# Side-chain preferences of a nanobody against a Clostridium S1 domain protein

## The starting interface

The starting design is a 119-residue nanobody modelled against an S1 RNA-binding domain-containing protein from Clostridium, of which the sequence here may be a single domain.

Target: MRAKEYFTKGKEVEGILKVFYPQGVIIELENKTIAIADYEECARNSEAKNLYPNHLVSAKVKDYDEKNMWIILEDAKVQL

Starting design: QWQLVESGGGLVQAGGSLRLSCTASGFTLRNLVVGWYRQTAGNEREWVAFINIGGRTYYADSVKGRFTISRDNAKNTVYLQMNSLKPEDTAVYYCAAHEFRNYELYEYWGQGTPVTVSS

Predicted starting complex, target first:
Amino acid sequence: MRAKEYFTKGKEVEGILKVFYPQGVIIELENKTIAIADYEECARNSEAKNLYPNHLVSAKVKDYDEKNMWIILEDAKVQL
Amino acid sequence: QWQLVESGGGLVQAGGSLRLSCTASGFTLRNLVVGWYRQTAGNEREWVAFINIGGRTYYADSVKGRFTISRDNAKNTVYLQMNSLKPEDTAVYYCAAHEFRNYELYEYWGQGTPVTVSS
Repeated sequence: MRAKEYFTKGKEVEGILKVFYPQGVIIELENKTIAIADYEECARNSEAKNLYPNHLVSAKVKDYDEKNMWIILEDAKVQL
Repeated sequence: QWQLVESGGGLVQAGGSLRLSCTASGFTLRNLVVGWYRQTAGNEREWVAFINIGGRTYYADSVKGRFTISRDNAKNTVYLQMNSLKPEDTAVYYCAAHEFRNYELYEYWGQGTPVTVSS
């Protein structure tokens, strides 16, 4: 609930890649808020064959998954 | 109270094999992503492998083809089979379980099991 107030749709965000879920790549944003990005989209945007934990990721807030209680990201890309 | 315990570490010669185990008590691993990490003195903890709840596996490039992560839900245990071991695989190996709820990621860490690969 407070996460939606801070992470509004369209907001540009940065986070740390933490773990791979079946739904995608889990990204930890500020305030320990969890978001998810599509693995293949992020890998493609990053020109990478594989993604790794602890990499910095930039993205944009797309939507919210109320069932899983995480933020949905778009345009995710690993930053060097 | 919960516990996550690694075992199976030890001393092995290069080219040898070891199988690490990670067993949970007080909670269930079945629906969690479980990973293996390793750490040498003075360095950051390095990711080794994940197994997700759907059974898909992921590996760091440095171990791909040599290490295999697997899950036995009946024993509430995750394994790391380490083959063709090299001296650079020497580290303390940690398992971690990752539980997501309420917009936060909770992590359960074991205390580590040391692995030494001699040349």

Numbering is sequential along each chain and follows no antibody scheme. All structures are computed models, and the effects on binding are predicted from them, not measured.

The nanobody's CDR1 and CDR2 cover target residues V19 to P22, a largely hydrophobic stretch running from a strand into a loop. On one side, its framework residues W47 and D61 meet the target's N50–P53 loop. On the other, CDR3 lies across target strand residues K18, I34, M69 and W70. Each mutant is made from, and compared with, the best design so far, called the baseline.

## CDR1 and CDR2 around target F20

Y58L replaces a CDR2 tyrosine that rests against target F20. Predicted affinity is much lower, and the mutant cannot be placed reliably. Leucine may lack the reach and flat face needed to meet that ring.

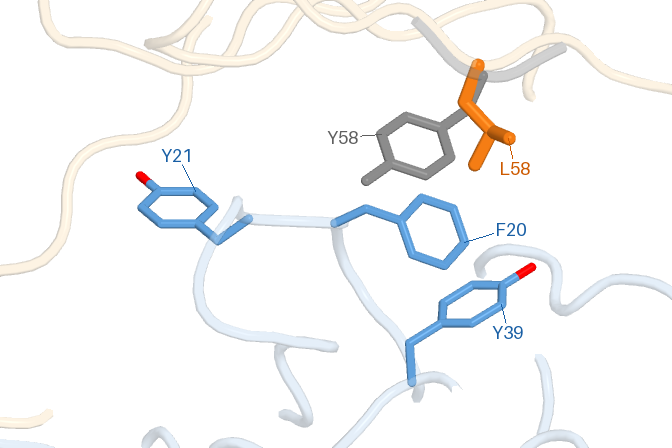
Y58L beside target F20, Y21 and Y39, with the old side chain gray, the new one orange and target residues blue. These views use one predicted model apiece and draw its polar contacts as dashes; some don't hold up in repeat predictions, and the text doesn't count them.

F50W enlarges the CDR2 ring that lies against target V19, F20 and P53. This mutant has far lower predicted affinity and no dependable binding geometry, possibly because the indole is too large for the space.

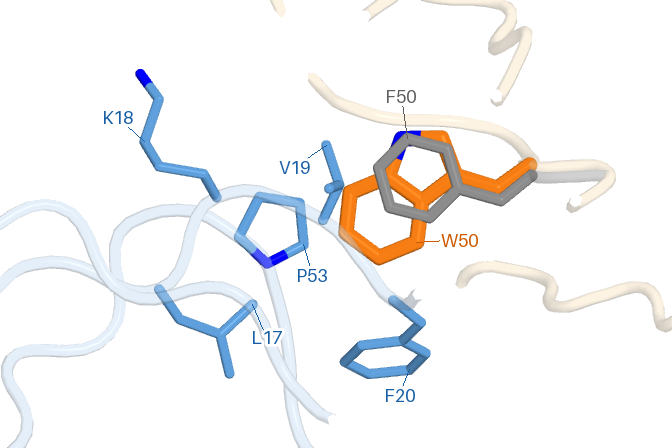
F50W with target V19, F20 and P53.

F50K puts a flexible, charged side chain at the same site. Predicted affinity drops sharply, and the pose is again uncertain. Burying a charge among nonpolar groups is probably costly.

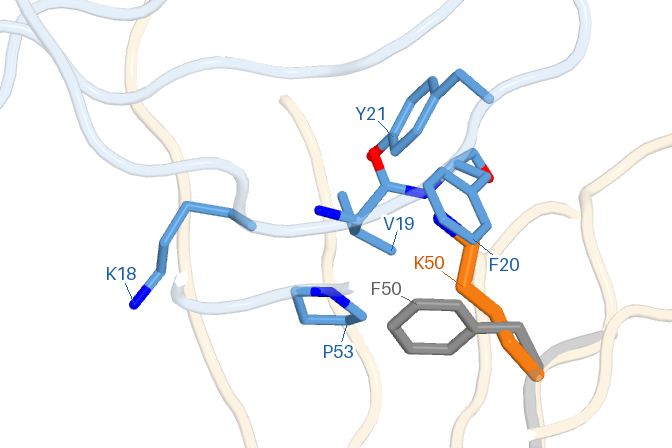
F50K laid onto the earlier design's pose, near target V19, F20 and P53.

V33T adds polarity where a CDR1 valine touches target V19 and Y21. Predicted affinity is essentially unchanged. Threonine keeps the V19 contact and trades Y21 for a hydrogen bond to the target's F20 backbone, apparently an even exchange. The starting design remains the baseline.

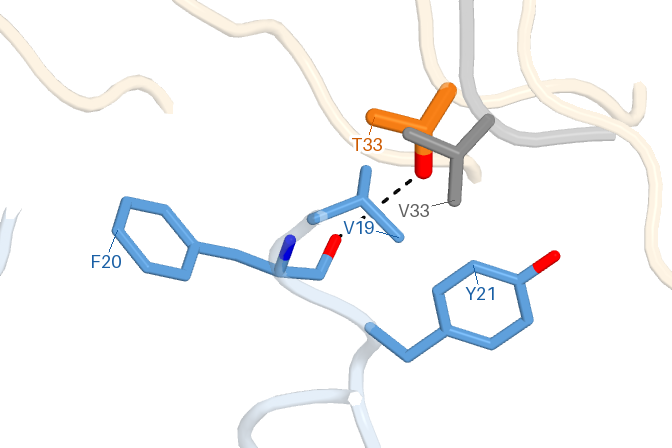
V33T with target V19, F20 and Y21.

## CDR3 and CDR1 around target V19 and Y21

F100I alters a CDR3 residue in contact with target Y21, I34, M69 and W70. Predicted affinity is much higher, and this mutant becomes the baseline. Isoleucine gives up M69 but reaches target I26, suggesting that a branched aliphatic chain fits this hydrophobic patch better than a flat ring. Elsewhere, binder K64 gains a hydrogen bond to target N50.

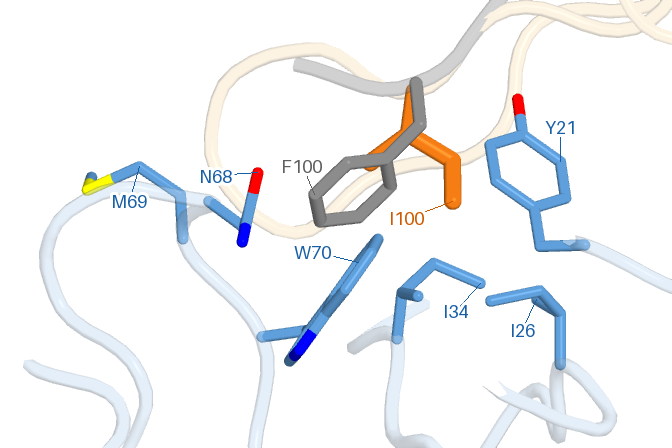
F100I among target Y21, I26, I34, M69 and W70.

V33W replaces the small valine beside target V19 and Y21 with tryptophan. The result is far lower predicted affinity. The indole touches target F20 and Y21, while binder H98 loses a backbone hydrogen bond with Y21, so the added bulk may displace neighbouring contacts.

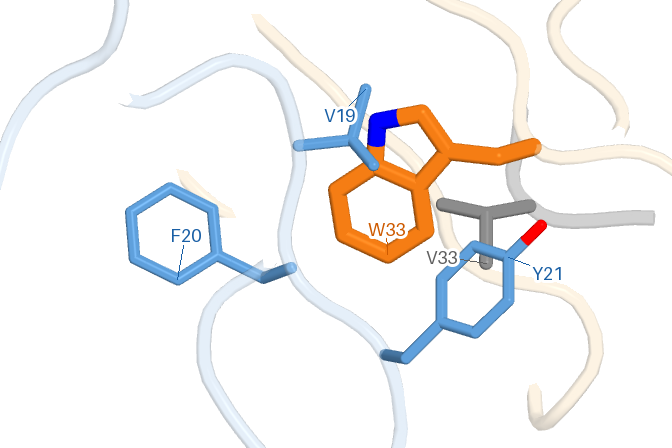
V33W with target V19, F20 and Y21.

H98Y and N102G together change a histidine that contacts target V19 and Y21 and an asparagine that grazes target M69. Predicted affinity is higher, and both are carried forward. The tyrosine keeps V19 without the hydrogen bond to Y21, the glycine still only brushes M69, and binder E107 gains a salt bridge to target K18. A more favorable loop conformation is plausible, but neither mutation can be credited alone.

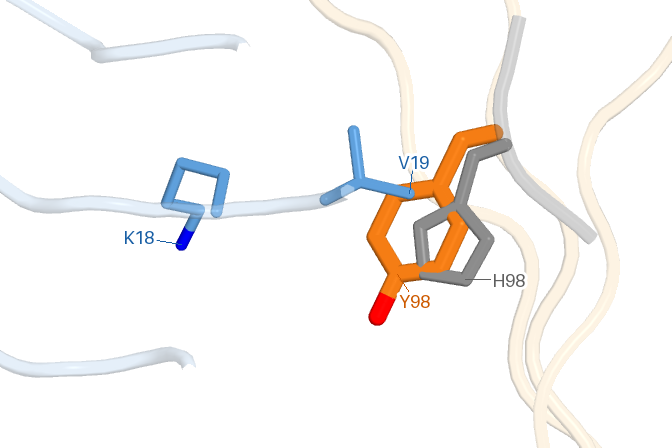
H98Y with target K18 and V19.

## Target K32 and the central strand

Y98F removes the hydroxyl from the ring against target V19, while E104I replaces a glutamate lying along target K32. Predicted affinity stays about level, and the pair is not kept. Both contacts persist, suggesting that neither the hydroxyl nor the negative charge is essential.

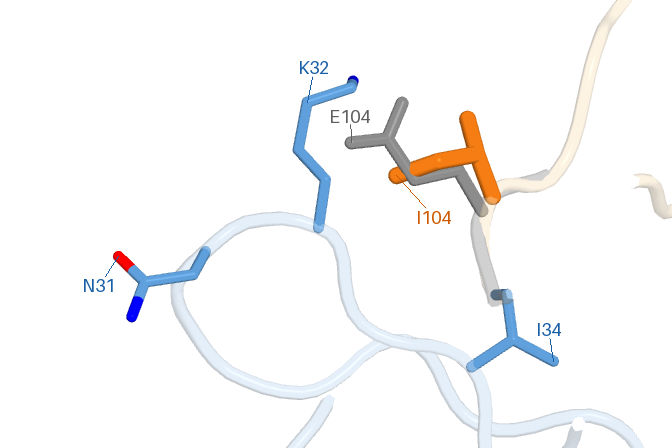
E104I with target N31, K32 and I34.

Y58A removes the ring facing target F20, and G102A adds a methyl group near target M69. Together they give much lower predicted affinity, although the first alanine still touches F20 and the second skims M69. Loss of aromatic surface would agree with Y58L, but restricting the glycine's backbone freedom may also contribute.

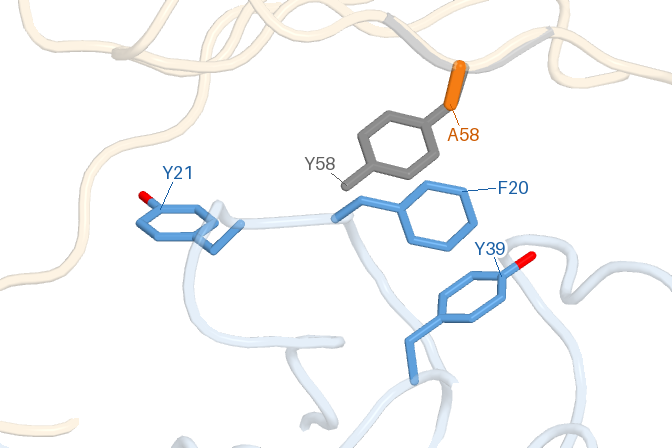
Y58A with target F20, Y21 and Y39.

V33L lengthens the side chain against target V19 and Y21, accompanied by E104I beside target K32. There is little change in predicted affinity, and the baseline stands. Leucine adds target F20, and isoleucine retains K32. Binder I53 gains target P22 and binder Y103 a backbone hydrogen bond to target M69, while binder L105 loses V19. Extra contacts thus need not raise predicted affinity.

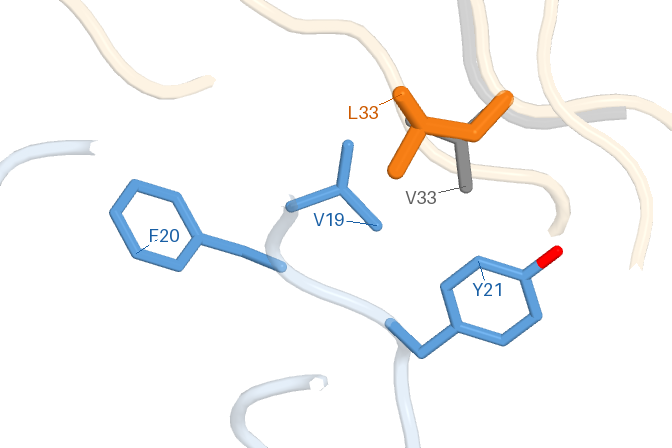
V33L with target V19, F20 and Y21.

V33W, now on the baseline carrying H98Y and N102G, again replaces the valine touching target V19 and Y21. Predicted affinity falls steeply. Tryptophan keeps both contacts and hydrogen-bonds to the target's F20 backbone, but binder F50, N52 and L105 lose target P53, P22 and V19, respectively. The ring appears to wedge the surfaces apart.

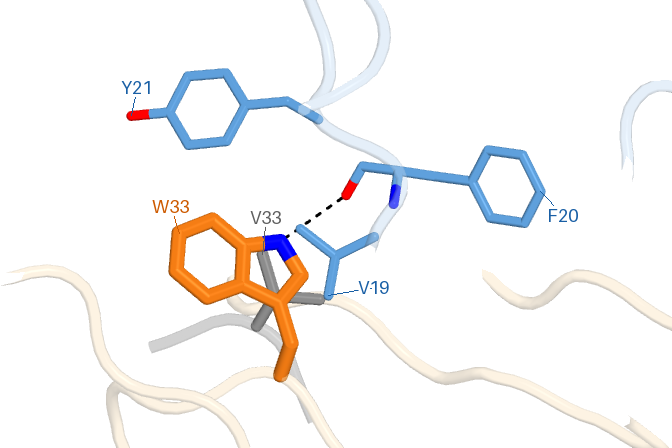
V33W beside target V19, F20 and Y21.

## CDR3 along target I34 and M69

Y103V shortens a residue that touches target A3, T33, M69 and W70 and shares a backbone hydrogen bond with target I34. The mutant has higher predicted affinity and becomes the baseline. Valine retains only M69, while binder A60 gains contact with target Y52. These contacts do not readily explain the improvement.

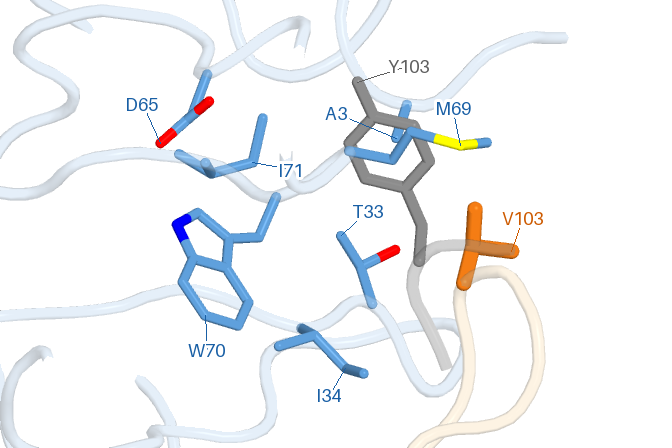
Y103V with target A3, T33, I34, M69 and W70.

L105D introduces a carboxylate where leucine lies against target K18 and I34. Predicted affinity is far lower, with no trustworthy placement of the nanobody. Despite the nearby lysine, this site probably needs nonpolar surface against the isoleucine and the lysine's hydrocarbon stem.

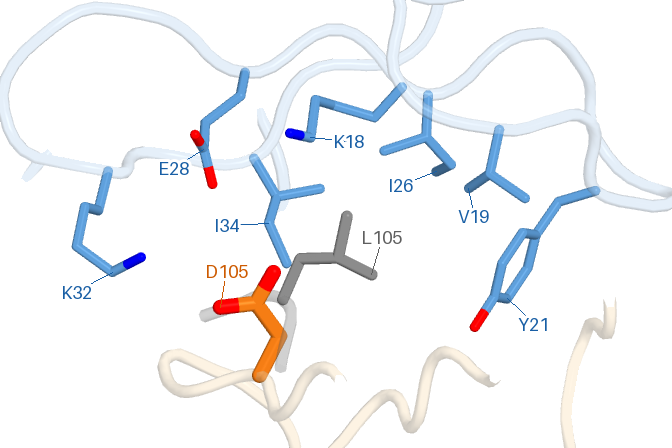
L105D laid onto the earlier design's pose, near target K18, E28 and I34.

N52D adds a charge in CDR2 next to target P22, while E104T removes one next to target K32. Predicted affinity is about the same, and neither is retained. Aspartate keeps P22, threonine only grazes target I34, and binder I53 loses target Y21. Both mutated positions seem tolerant.

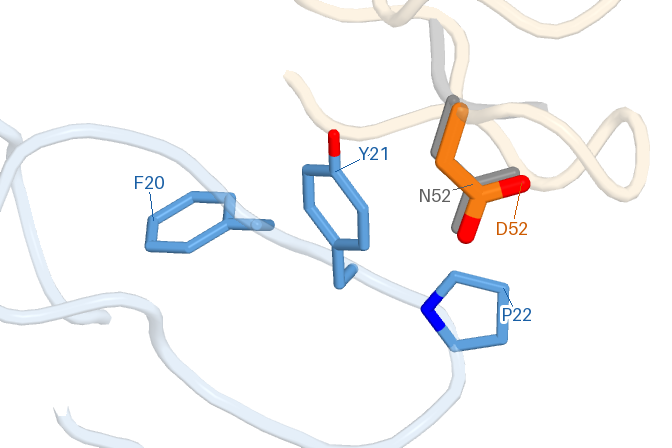
N52D with target F20, Y21 and P22.

E104M changes only the glutamate beside target K32. Predicted affinity hardly moves, so glutamate stays. Methionine preserves the contact, further suggesting that charge matters little here.

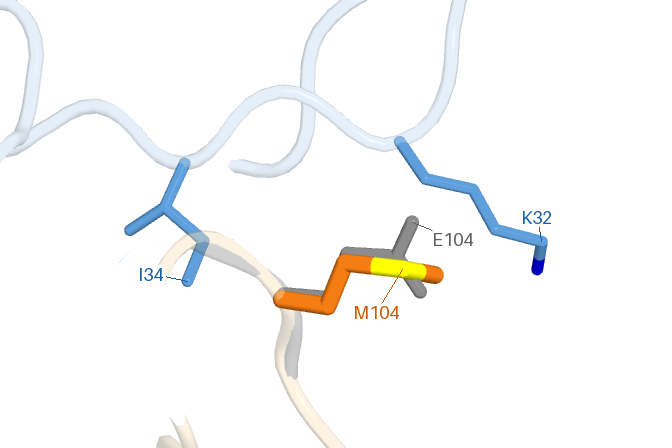
E104M with target K32 and I34.

## CDR2 and CDR1 over target V19

F50L substitutes an aliphatic chain for the ring spanning target V19, F20 and P53. Predicted affinity is lower. Leucine holds V19 and F20 but misses P53. The loss is milder than with tryptophan or lysine, consistent with a nonpolar site sized for phenylalanine.

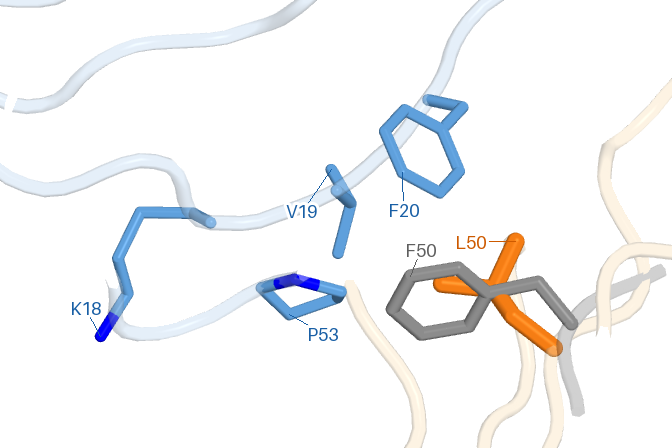
F50L with target V19, F20 and P53.

On the baseline that includes Y103V, V33W again enlarges the residue facing target V19 and Y21. Predicted affinity is much lower, and this time the model settles on no clear arrangement. Crowding remains the likely cause.

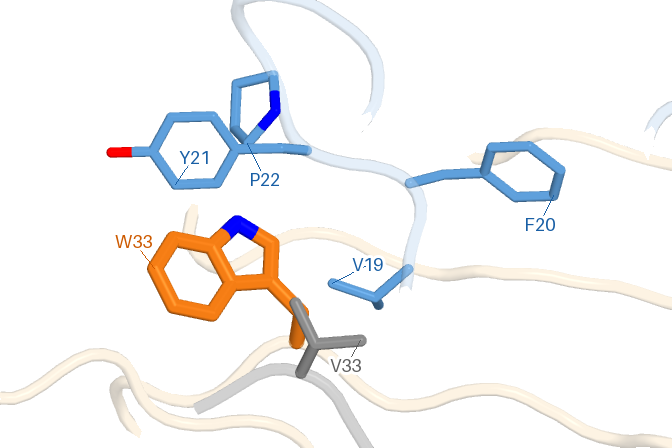
V33W with target V19, F20, Y21 and P22.

V33Y puts a phenol ring in place of that valine against target V19 and Y21. Far lower predicted affinity follows, without a reliable pose. Since threonine and leucine are tolerated, the difficulty seems to be rigid aromatic bulk.

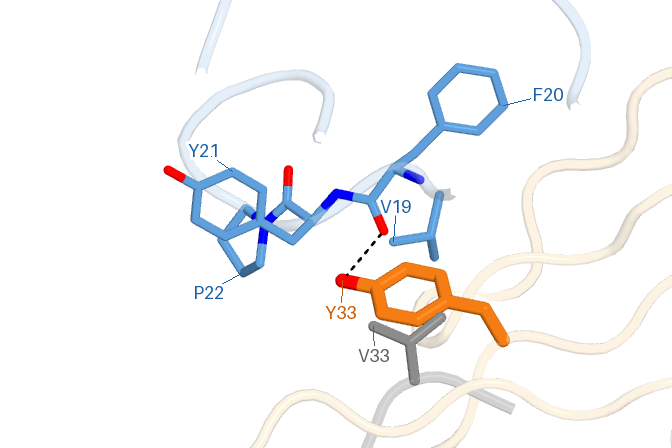
V33Y with target V19, F20, Y21 and P22.

## The interface as a whole

The best design carries H98Y, F100I, N102G and Y103V. Its interface is modelled with confidence, and its predicted affinity is much higher than that of the starting design.

Final design: QWQLVESGGGLVQAGGSLRLSCTASGFTLRNLVVGWYRQTAGNEREWVAFINIGGRTYYADSVKGRFTISRDNAKNTVYLQMNSLKPEDTAVYYCAAYEIRGVELYEYWGQGTPVTVSS

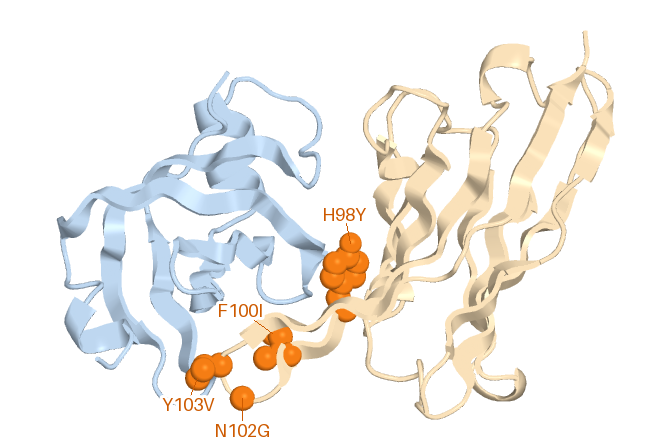
The final complex, with the target pale blue, the binder pale orange and side chains that differ from the start as orange spheres.

The predictions favor closely fitted hydrophobic side chains. Around target F20, the binder does best with phenylalanine at 50 and tyrosine at 58. Around target I34, it does best with isoleucine at 100 and leucine at 105, while valine is preferred to tyrosine at 103, beside target M69. Tyrosine at 98 and glycine at 102 are supported as a pair. Binder W47, D61 and K64 engage the target's N50–P53 loop and binder E107 pairs with target K18, although no mutant tests these residues.

Binder position 104 accepts varied chemistry, and position 33 accommodates a small or medium nonaromatic residue. The predictions argue against large rings at 33, tryptophan or leucine at 50, removal of the ring at 58, and charges such as lysine at 50 or aspartate at 105.